Interviewer: The site on this DUF7868 domain-containing protein from Betaproteobacteria mixes greasy helical side chains with acidic groups and exposed backbone. How does a minibinder cover the former without stranding the latter away from water?

The target is: MARSQTELLGANAGAVQFIGQSISTTVAMDSLVRKRVTANLEAVVAGESDTPGKVFLALEHVRAKRDALVFDVYIHANGLEAAGEDAGLKAGSIALFGVTAASQEEDGHAGEGNSYSIDISGIIDSLHLAGSLSDKVRVTLVSRYPIPEDVGLSIERIGIYRQG

The starting binder, 68 residues long, is: NTFLDRYIKKFDGLPSWEKKEKFYLRLMKFIKARIKAAGGNSPDLNELRDGFTKKYKKDAKEYERRFR

The two are predicted to dock like this:
Amino acid sequence: MARSQTELLGANAGAVQFIGQSISTTVAMDSLVRKRVTANLEAVVAGESDTPGKVFLALEHVRAKRDALVFDVYIHANGLEAAGEDAGLKAGSIALFGVTAASQEEDGHAGEGNSYSIDISGIIDSLHLAGSLSDKVRVTLVSRYPIPEDVGLSIERIGIYRQG
Amino acid sequence: NTFLDRYIKKFDGLPSWEKKEKFYLRLMKFIKARIKAAGGNSPDLNELRDGFTKKYKKDAKEYERRFR
């Protein structure tokens, strides 16, 4: 079924460098697109639809000088949730397989990097049903080991997309 | 750090049994729809549903007893 129309909810402000143990960035979402997501969820709860939409987080054009990087991804309700109790919801882990080949070919090839995605529908569901979903979320990436600066890990854009 | 913990926190903070019941029923209906959309089986969603219902099984039975 050719149902996979993808719509951008929003992206962070610009490229980020990942140095050290963790980084955080804010993704601002378009109010109308977010409302389409939540209207779909409410229609499902009301029995008016049986097709809950999906939401994905995408790390776009990730570049690095070292493979075997793995980090966990967390999503927080930004500024609208009770402070101090929000440890974030773990979206999953991303392994950057193939990132060096996609980034830094020395034989005259400039790489575009790789893109990676995680299904975050469950997190969006949880934020909405708990009354905590707003037009902004905070995304935190946590590495198992601190990432040295010379790895050059960069992410051109972190976007949130709906599919459905 | 799980969806279960977040739902428990929200549920426990609701001020009345009517709001708790509404939240419970909405959550169960939503989980059911997600499981159906996943082809009828999702281990993560099954675990979520089972964990929440197990934790509040006694409360749900009390609500049903009072409605009779």
């Amino acid at each position: 079924m050719a149902r996979s129309q993808t719509e951008l909810l929003g992206a962070n402000a610009g490229a980020v460098q990942f140095i050290g143990q963790s980084i955080s960035t804010t993704v601002a979402m378009d109010s109308l697109v977010r409302k389409r997501v939540t209207a779909n969820l409410e229609a499902v709860v009301a029995g008016e639809s049986d097709t809950p939409g999906k939401v994905f987080l995408a790390l776009e054009h990730v570049r690095a000088k070292r493979d075997a990087l793995v980090f966990d991804v967390y999503i927080h309700a930004n500024g609208l949730e009770a402070a101090g109790e929000d440890a974030g919801l773990k979206a999953g882990s991303i392994a950057l397989f193939g990132v060096t080949a996609a980034s830094q070919e020395e034989d005259g090839h400039a790489g575009e990097g790789n893109s990676y995605s995680i299904d975050i529908s469950g997190i969006i569901d949880s934020l909405h049903l708990a009354g905590s979903l707003s037009d902004k979320v905070r995304v935190t990436l946590v590495s198992r080991y601190p990432i040295p600066e010379d790895v050059g890990l960069s992410i051109e854009r972190i976007g949130i997309y709906r599919q459905g | 750090n799980t969806f279960l913990d977040r739902y428990i926190k929200k549920f426990d903070g609701l001020p009345s049994w009517e709001k708790k019941e509404k939240f419970y029923l909405r959550l169960m209906k939503f989980i059911k729809a997600r499981i159906k959309a996943a082809g009828g089986n999702s281990p993560d969603l099954n675990e979520l549903r089972d964990g929440f219902t197990k934790k509040y099984k006694k409360d749900a039975k009390e609500y049903e007893r009072r409605f009779r």

Designer: Comparing variants gives some clues. Every structure and outcome here is computed, and none is measured.

Interviewer: The first round is K29I, in the binder's second helix. How does it do?

Designer: It scores far below the start. K29 lies against the target's V45 and hydrogen-bonds to its backbone, while the variant has no reliable binding mode. Short, branched isoleucine may lack the reach and polar tip that suit this spot.

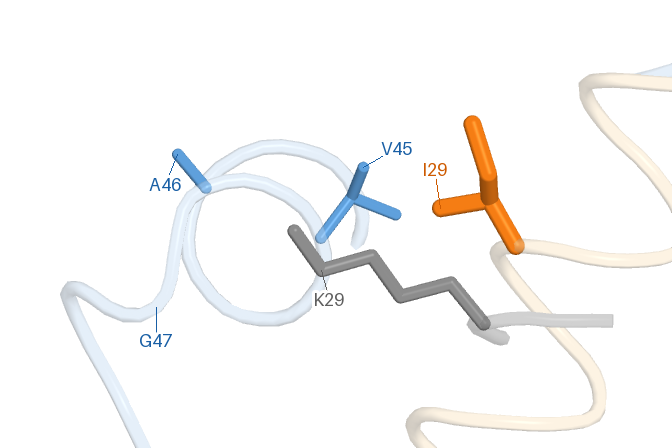
K29I is shown near target V45, A46 and G47, with the old side chain gray, the new one orange and target residues blue. Throughout, dashed lines are the polar contacts of just the one model drawn; the text goes by what most predictions agree on, which may be fewer bonds.

Interviewer: What about F30W, next door?

Designer: That scores below the start, which remains the working design. F30 sits among the target's hydrophobic L41, V45 and L129. With tryptophan the binder's placement becomes uncertain, suggesting that the larger ring is too bulky.

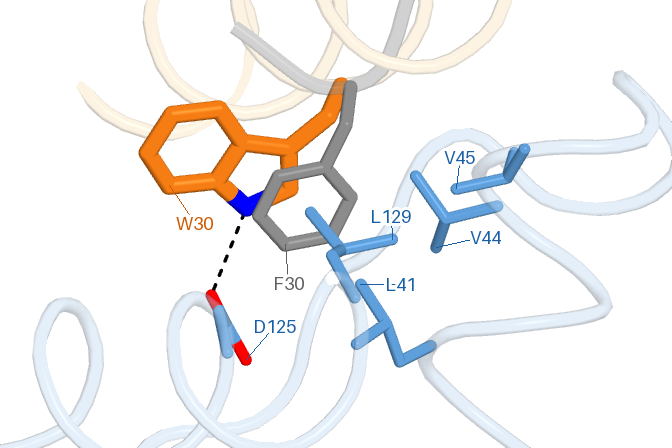
F30W is shown with target L41, V44, V45, D125 and L129.

Interviewer: And K36N, further along that helix?

Designer: It scores about level, so lysine stays. The salt bridge to the target's D50 goes, and asparagine finds no lasting partner. That bridge seems dispensable.

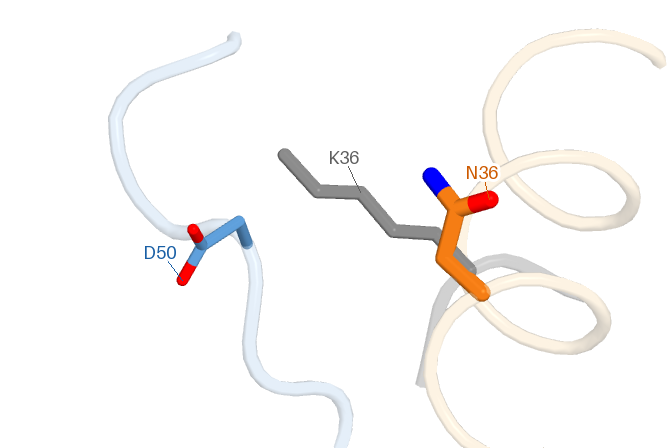
K36N appears beside target D50.

Interviewer: How does K36M compare?

Designer: Methionine scores below the working design, with no dependable docking. It cannot pair with the target's D50, but asparagine also gives up that bridge, so the contacts don't explain the difference.

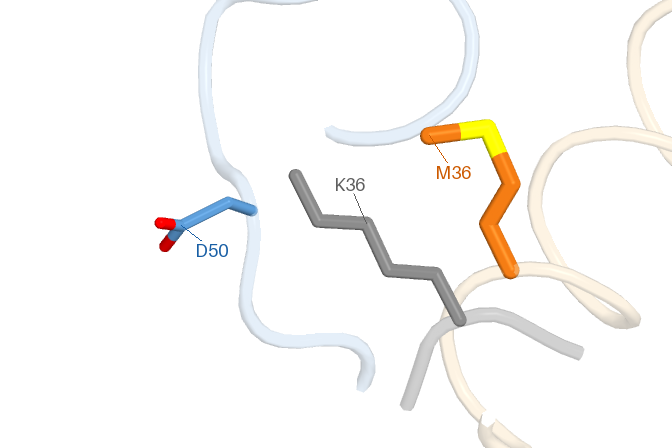
K36M appears beside target D50.

Interviewer: What happens with F23Y+A33L, both in the second helix?

Designer: The pair scores far below the working design. Beforehand, F23 rests on the target's L129, and A33 grazes its V44 and P52. Afterwards, no convincing complex emerges. A buried hydroxyl or a crowded leucine could be responsible, but this round cannot separate them.

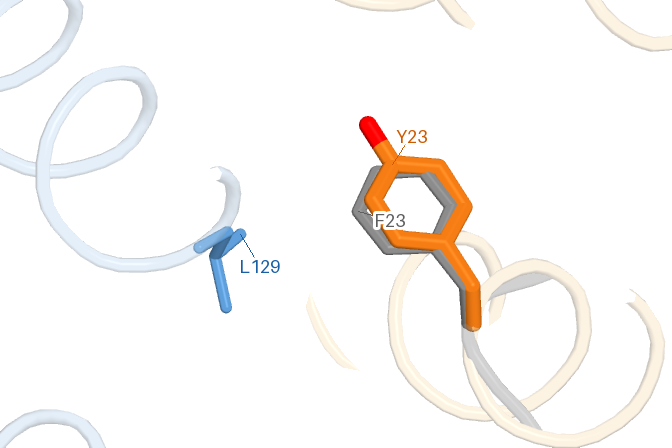
F23Y is shown near target L129, with the variant laid onto the earlier design's pose.

Interviewer: In the first helix, what does Y7F do?

Designer: It scores far below the working design. Y7 touches the target's S126 and L129 and hydrogen-bonds to the S126 backbone. Phenylalanine lacks only the hydroxyl, yet leaves the binding mode unresolved, so that group probably helps position this version of the binder.

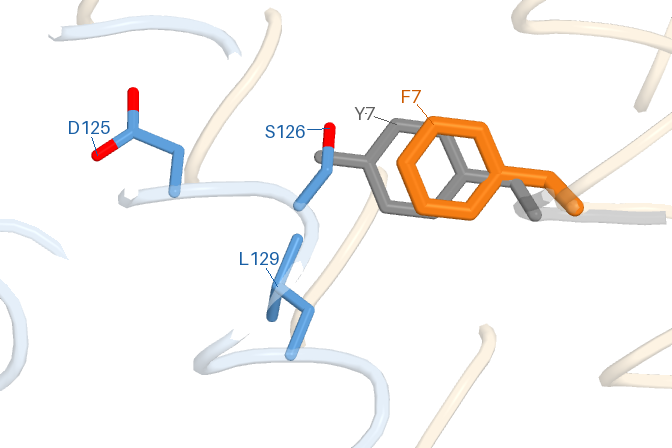
Y7F is shown with target D125, S126 and L129.

Interviewer: Back in the second helix, how about K29Y?

Designer: This scores far below the working design too, with no trustworthy placement. Tyrosine can donate a hydrogen bond, so that ability alone seems insufficient. Taken with isoleucine, it suggests that lysine's flexibility or charge matters near the target's V45.

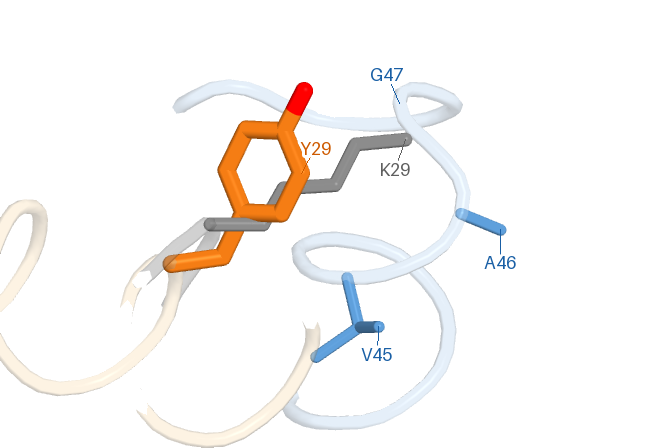
K29Y is shown near target V45, A46 and G47.

Interviewer: Where does F3Y land, near the beginning of the first helix?

Designer: It scores roughly even with the working design and is not kept. F3 covers the target's L89, G122 and I123, and tyrosine retains the last two. An added hydroxyl appears tolerable here.

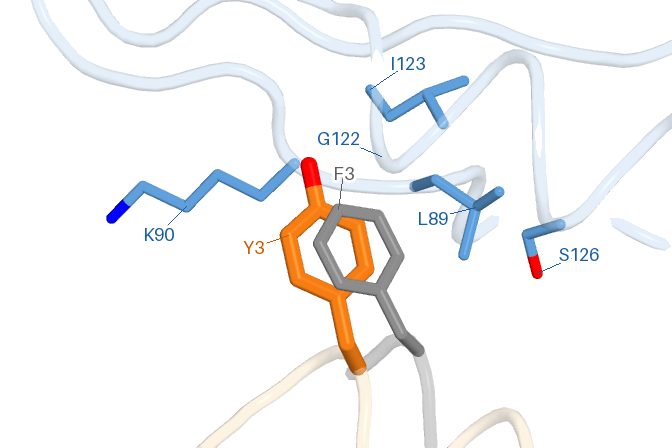
F3Y is shown with target L89, K90, G122, I123 and S126.

Interviewer: And A33I+R34K, on the second helix?

Designer: Together they score far below the working design. R34 leans on the target's P52, hydrogen-bonds to the G53 backbone and forms a salt bridge with D125. The variant has no clear seat. Lysine keeps the charge but may not span those partners, or isoleucine may crowd the target's V44 and P52.

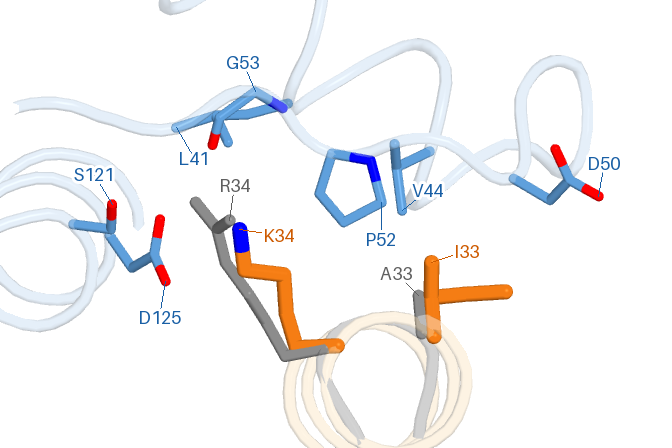
A33I+R34K is shown near target V44, P52, G53 and D125, with the variant laid onto the earlier design's pose.

Interviewer: What does R26F do, earlier in that helix?

Designer: Phenylalanine scores far below arginine there. R26 does two jobs, pairing with the target's E42 while lying along its V45 and L129. The variant's position is uncertain. A ring could cover the greasy pair, but would plausibly leave the acid without a partner.

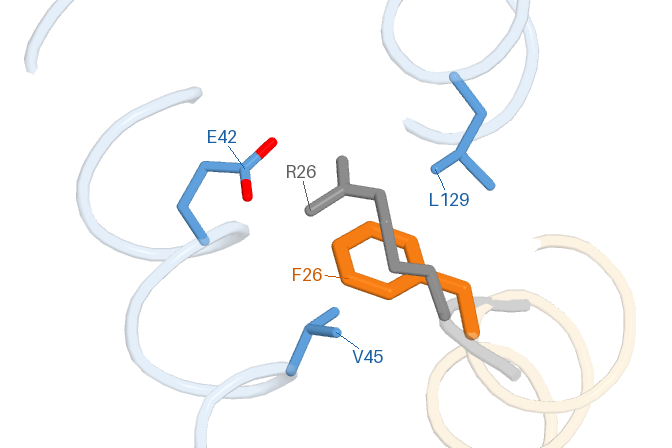
R26F is shown with target E42, V45 and L129.

Interviewer: How about its neighbor, with L27A?

Designer: This scores far above the start and becomes the working design. Leucine and alanine both only brush the target's L129. Elsewhere, the binder's K29 loses its hydrogen bond to the target's V45, and K36 its bridge to D50, so the contacts don't account for the gain. Perhaps a small, helix-friendly residue lets the binder's own helices settle better.

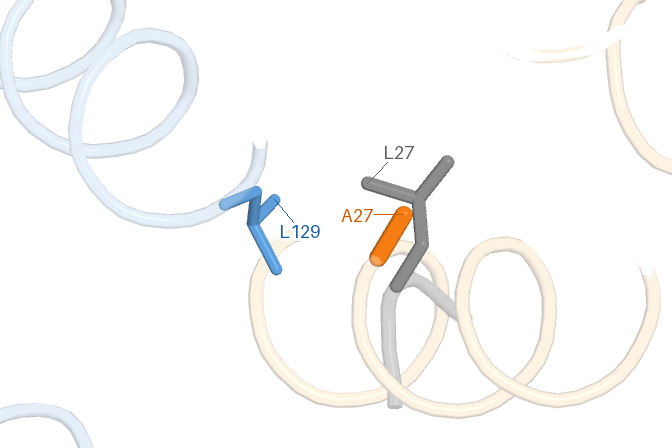
L27A appears beside target L129.

Interviewer: With A27 in place, what comes of R26K+R34L?

Designer: That combination scores far below the new working design, and no reliable complex is predicted. The binder's R26 pairs with the target's E42, and its R34 with D125 and the G53 backbone. Leucine can make neither of R34's polar bonds, and lysine has less reach than arginine. Either change could be costly.

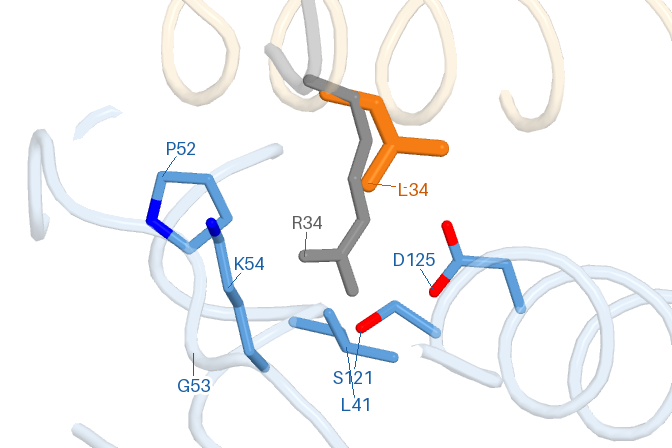
R34L is shown near target P52, G53 and D125, with the variant laid onto the earlier design's pose.

Interviewer: What about F30L?

Designer: Leucine scores far above the working design and is carried forward with A27. By this stage F30 touches the target's L41, V45, H128 and L129. L30 gives up H128, keeps the others and adds V44 and D125. The binder's R26 also regains the target's V45, and its A33 replaces A37 against the target's P52. Given tryptophan's result, this patch between two target helices seems to prefer a compact aliphatic group to a broad ring.

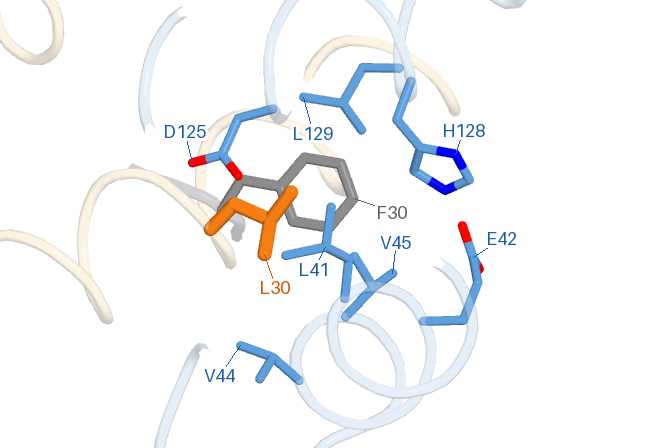
F30L is shown among target L41, V44, V45, D125, H128 and L129.

Interviewer: How does Y7T fare in the first helix?

Designer: It scores below the working design. Y7 still lies across the target's S126 and L129, whereas threonine makes no persistent contact. It has a hydroxyl, but is probably too short to reach the surface.

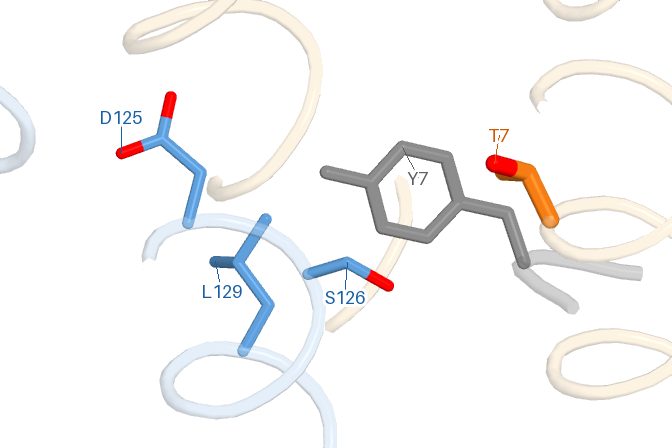
Y7T is shown with target D125, S126 and L129.

Interviewer: And F3D+R6N, in the same helix?

Designer: The pair scores above the working design, so both are kept. D3 only skims the target's G122 and I123, giving up the ring's packing. N6 stays on the target's L89 but exchanges arginine's salt bridge with D86 for a hydrogen bond to the K90 backbone.

Nearby, the binder's T2 now meets the target's K90. The binder's K9 and K10 meet the target's L89, while K10 loses its hydrogen bond to the A130 backbone. The helix may sit better along the target's strand, though neither change can be credited alone.

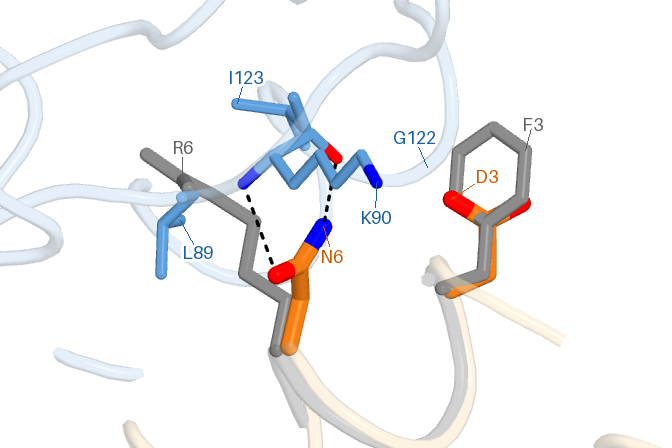
F3D+R6N is shown with target L89, K90, G122 and I123, with the old binder laid onto the new pose.

Interviewer: Y7I+F23N alters both helices. What is the result?

Designer: It scores far below the working design. Y7 covers the target's S126 and L129, and F23 its L129 and A130. I7 has no stable contact, while N23 hydrogen-bonds to the L129 backbone. The binder shifts, bringing its A37, L48 and F52 onto the target's P52, G122 and D125, respectively, as its T2 and N6 leave the strand. The two rings together probably help hold its orientation.

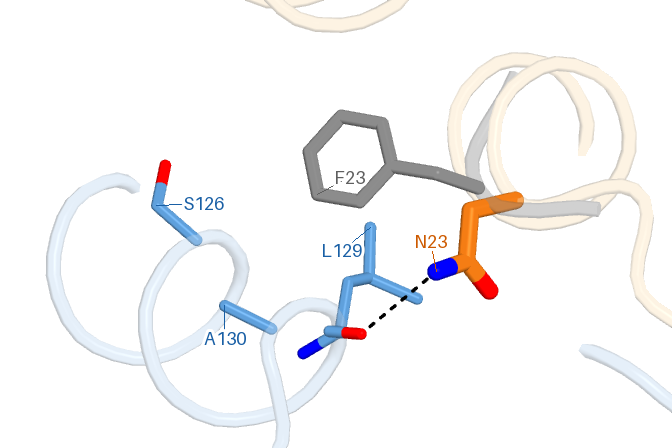
F23N is shown with target S126, L129 and A130.

Interviewer: What about F23L+R34M?

Designer: That variant scores below the working design. L23 keeps the target's L129 but not A130. M34 keeps the target's P52 but cannot bond to G53 or D125. The binder's K10 gains a hydrogen bond to the target's S132, while its T2, Y7 and A33 lose their packing against K90, L129 and P52, respectively. Leaving the target's D125 unpaired is a plausible cost, but the smaller residue at 23 may contribute.

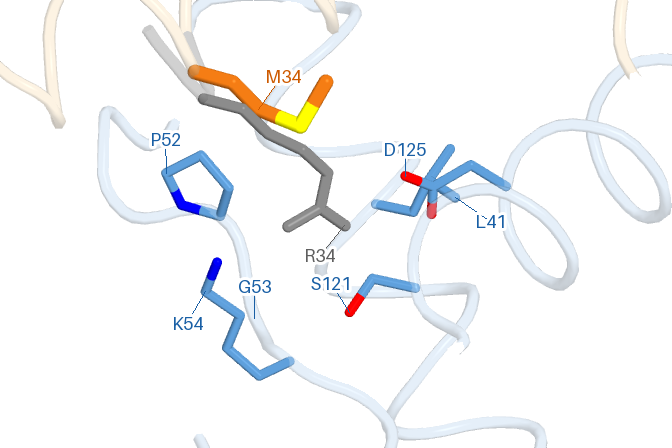
R34M is shown near target P52, G53 and D125.

Interviewer: How does K9L do, in the first helix?

Designer: The two score about the same, and lysine remains. K9 rests on the target's L89 and hydrogen-bonds to the G88 backbone. Leucine preserves only the packing, which suggests that the bond adds little.

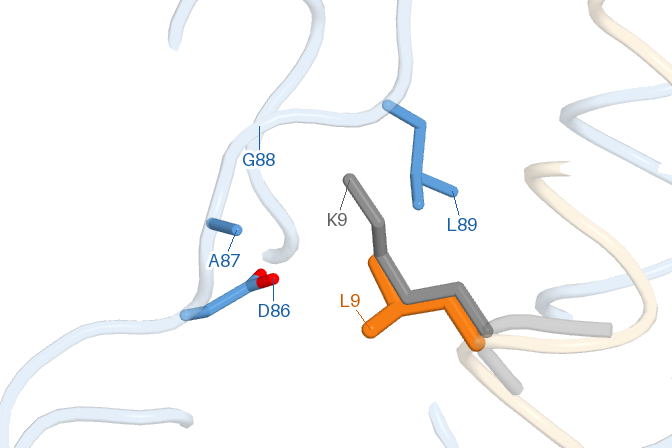
K9L is shown with target D86, A87, G88 and L89.

Interviewer: And M28I, in the second helix?

Designer: It scores on a par with the working design and is not adopted. Neither side chain has a consistent target partner. The binder's A37 regains contact with the target's P52, without evident benefit.

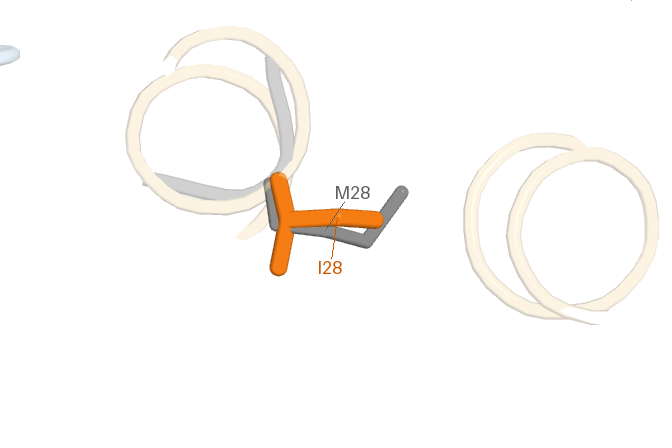
M28I is shown with no target residue close enough to be drawn.

Interviewer: Which design comes out best overall?

Designer: The one carrying F3D+R6N+L27A+F30L. It scores far above the start, and its interface is predicted with confidence.

Its sequence is: NTDLDNYIKKFDGLPSWEKKEKFYLRAMKLIKARIKAAGGNSPDLNELRDGFTKKYKKDAKEYERRFR

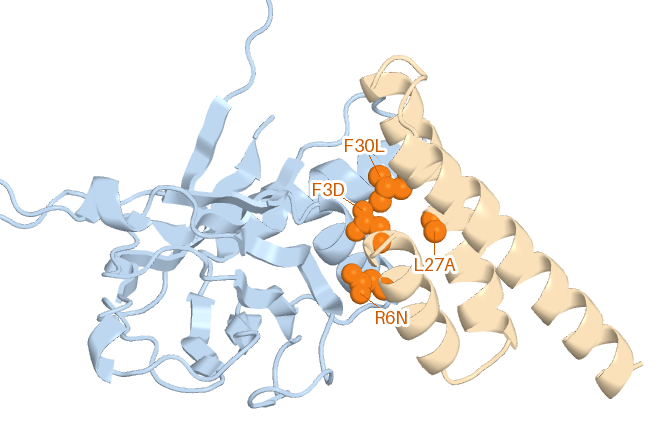
The whole final complex is shown with the target pale blue, the binder pale orange and side chains that differ from the start as orange spheres.

Interviewer: So what does this target want from a binder?

Designer: The predictions favor a well-fitted hydrophobic center flanked by polar partners. Leucine at binder position 30 suits the target's L41, V44, V45 and L129, with the binder's Y7 and F23 rings also covering L129. Arginines at 26 and 34 combine packing with salt bridges to the target's E42 and D125, and lysine at 29 suits the edge by V45. The evidence for 23 and 34 comes only from paired changes.

They also favor alanine at 27, and D3 together with N6, which reaches the backbone of the target's strand. Binder positions 9 and 28 look more forgiving, and 36 accepts asparagine but not methionine. They disfavor extra bulk at 30 and possibly 33, isoleucine or tyrosine at 29, replacing the tyrosine at 7, and putting purely greasy groups opposite the target's E42 or D125.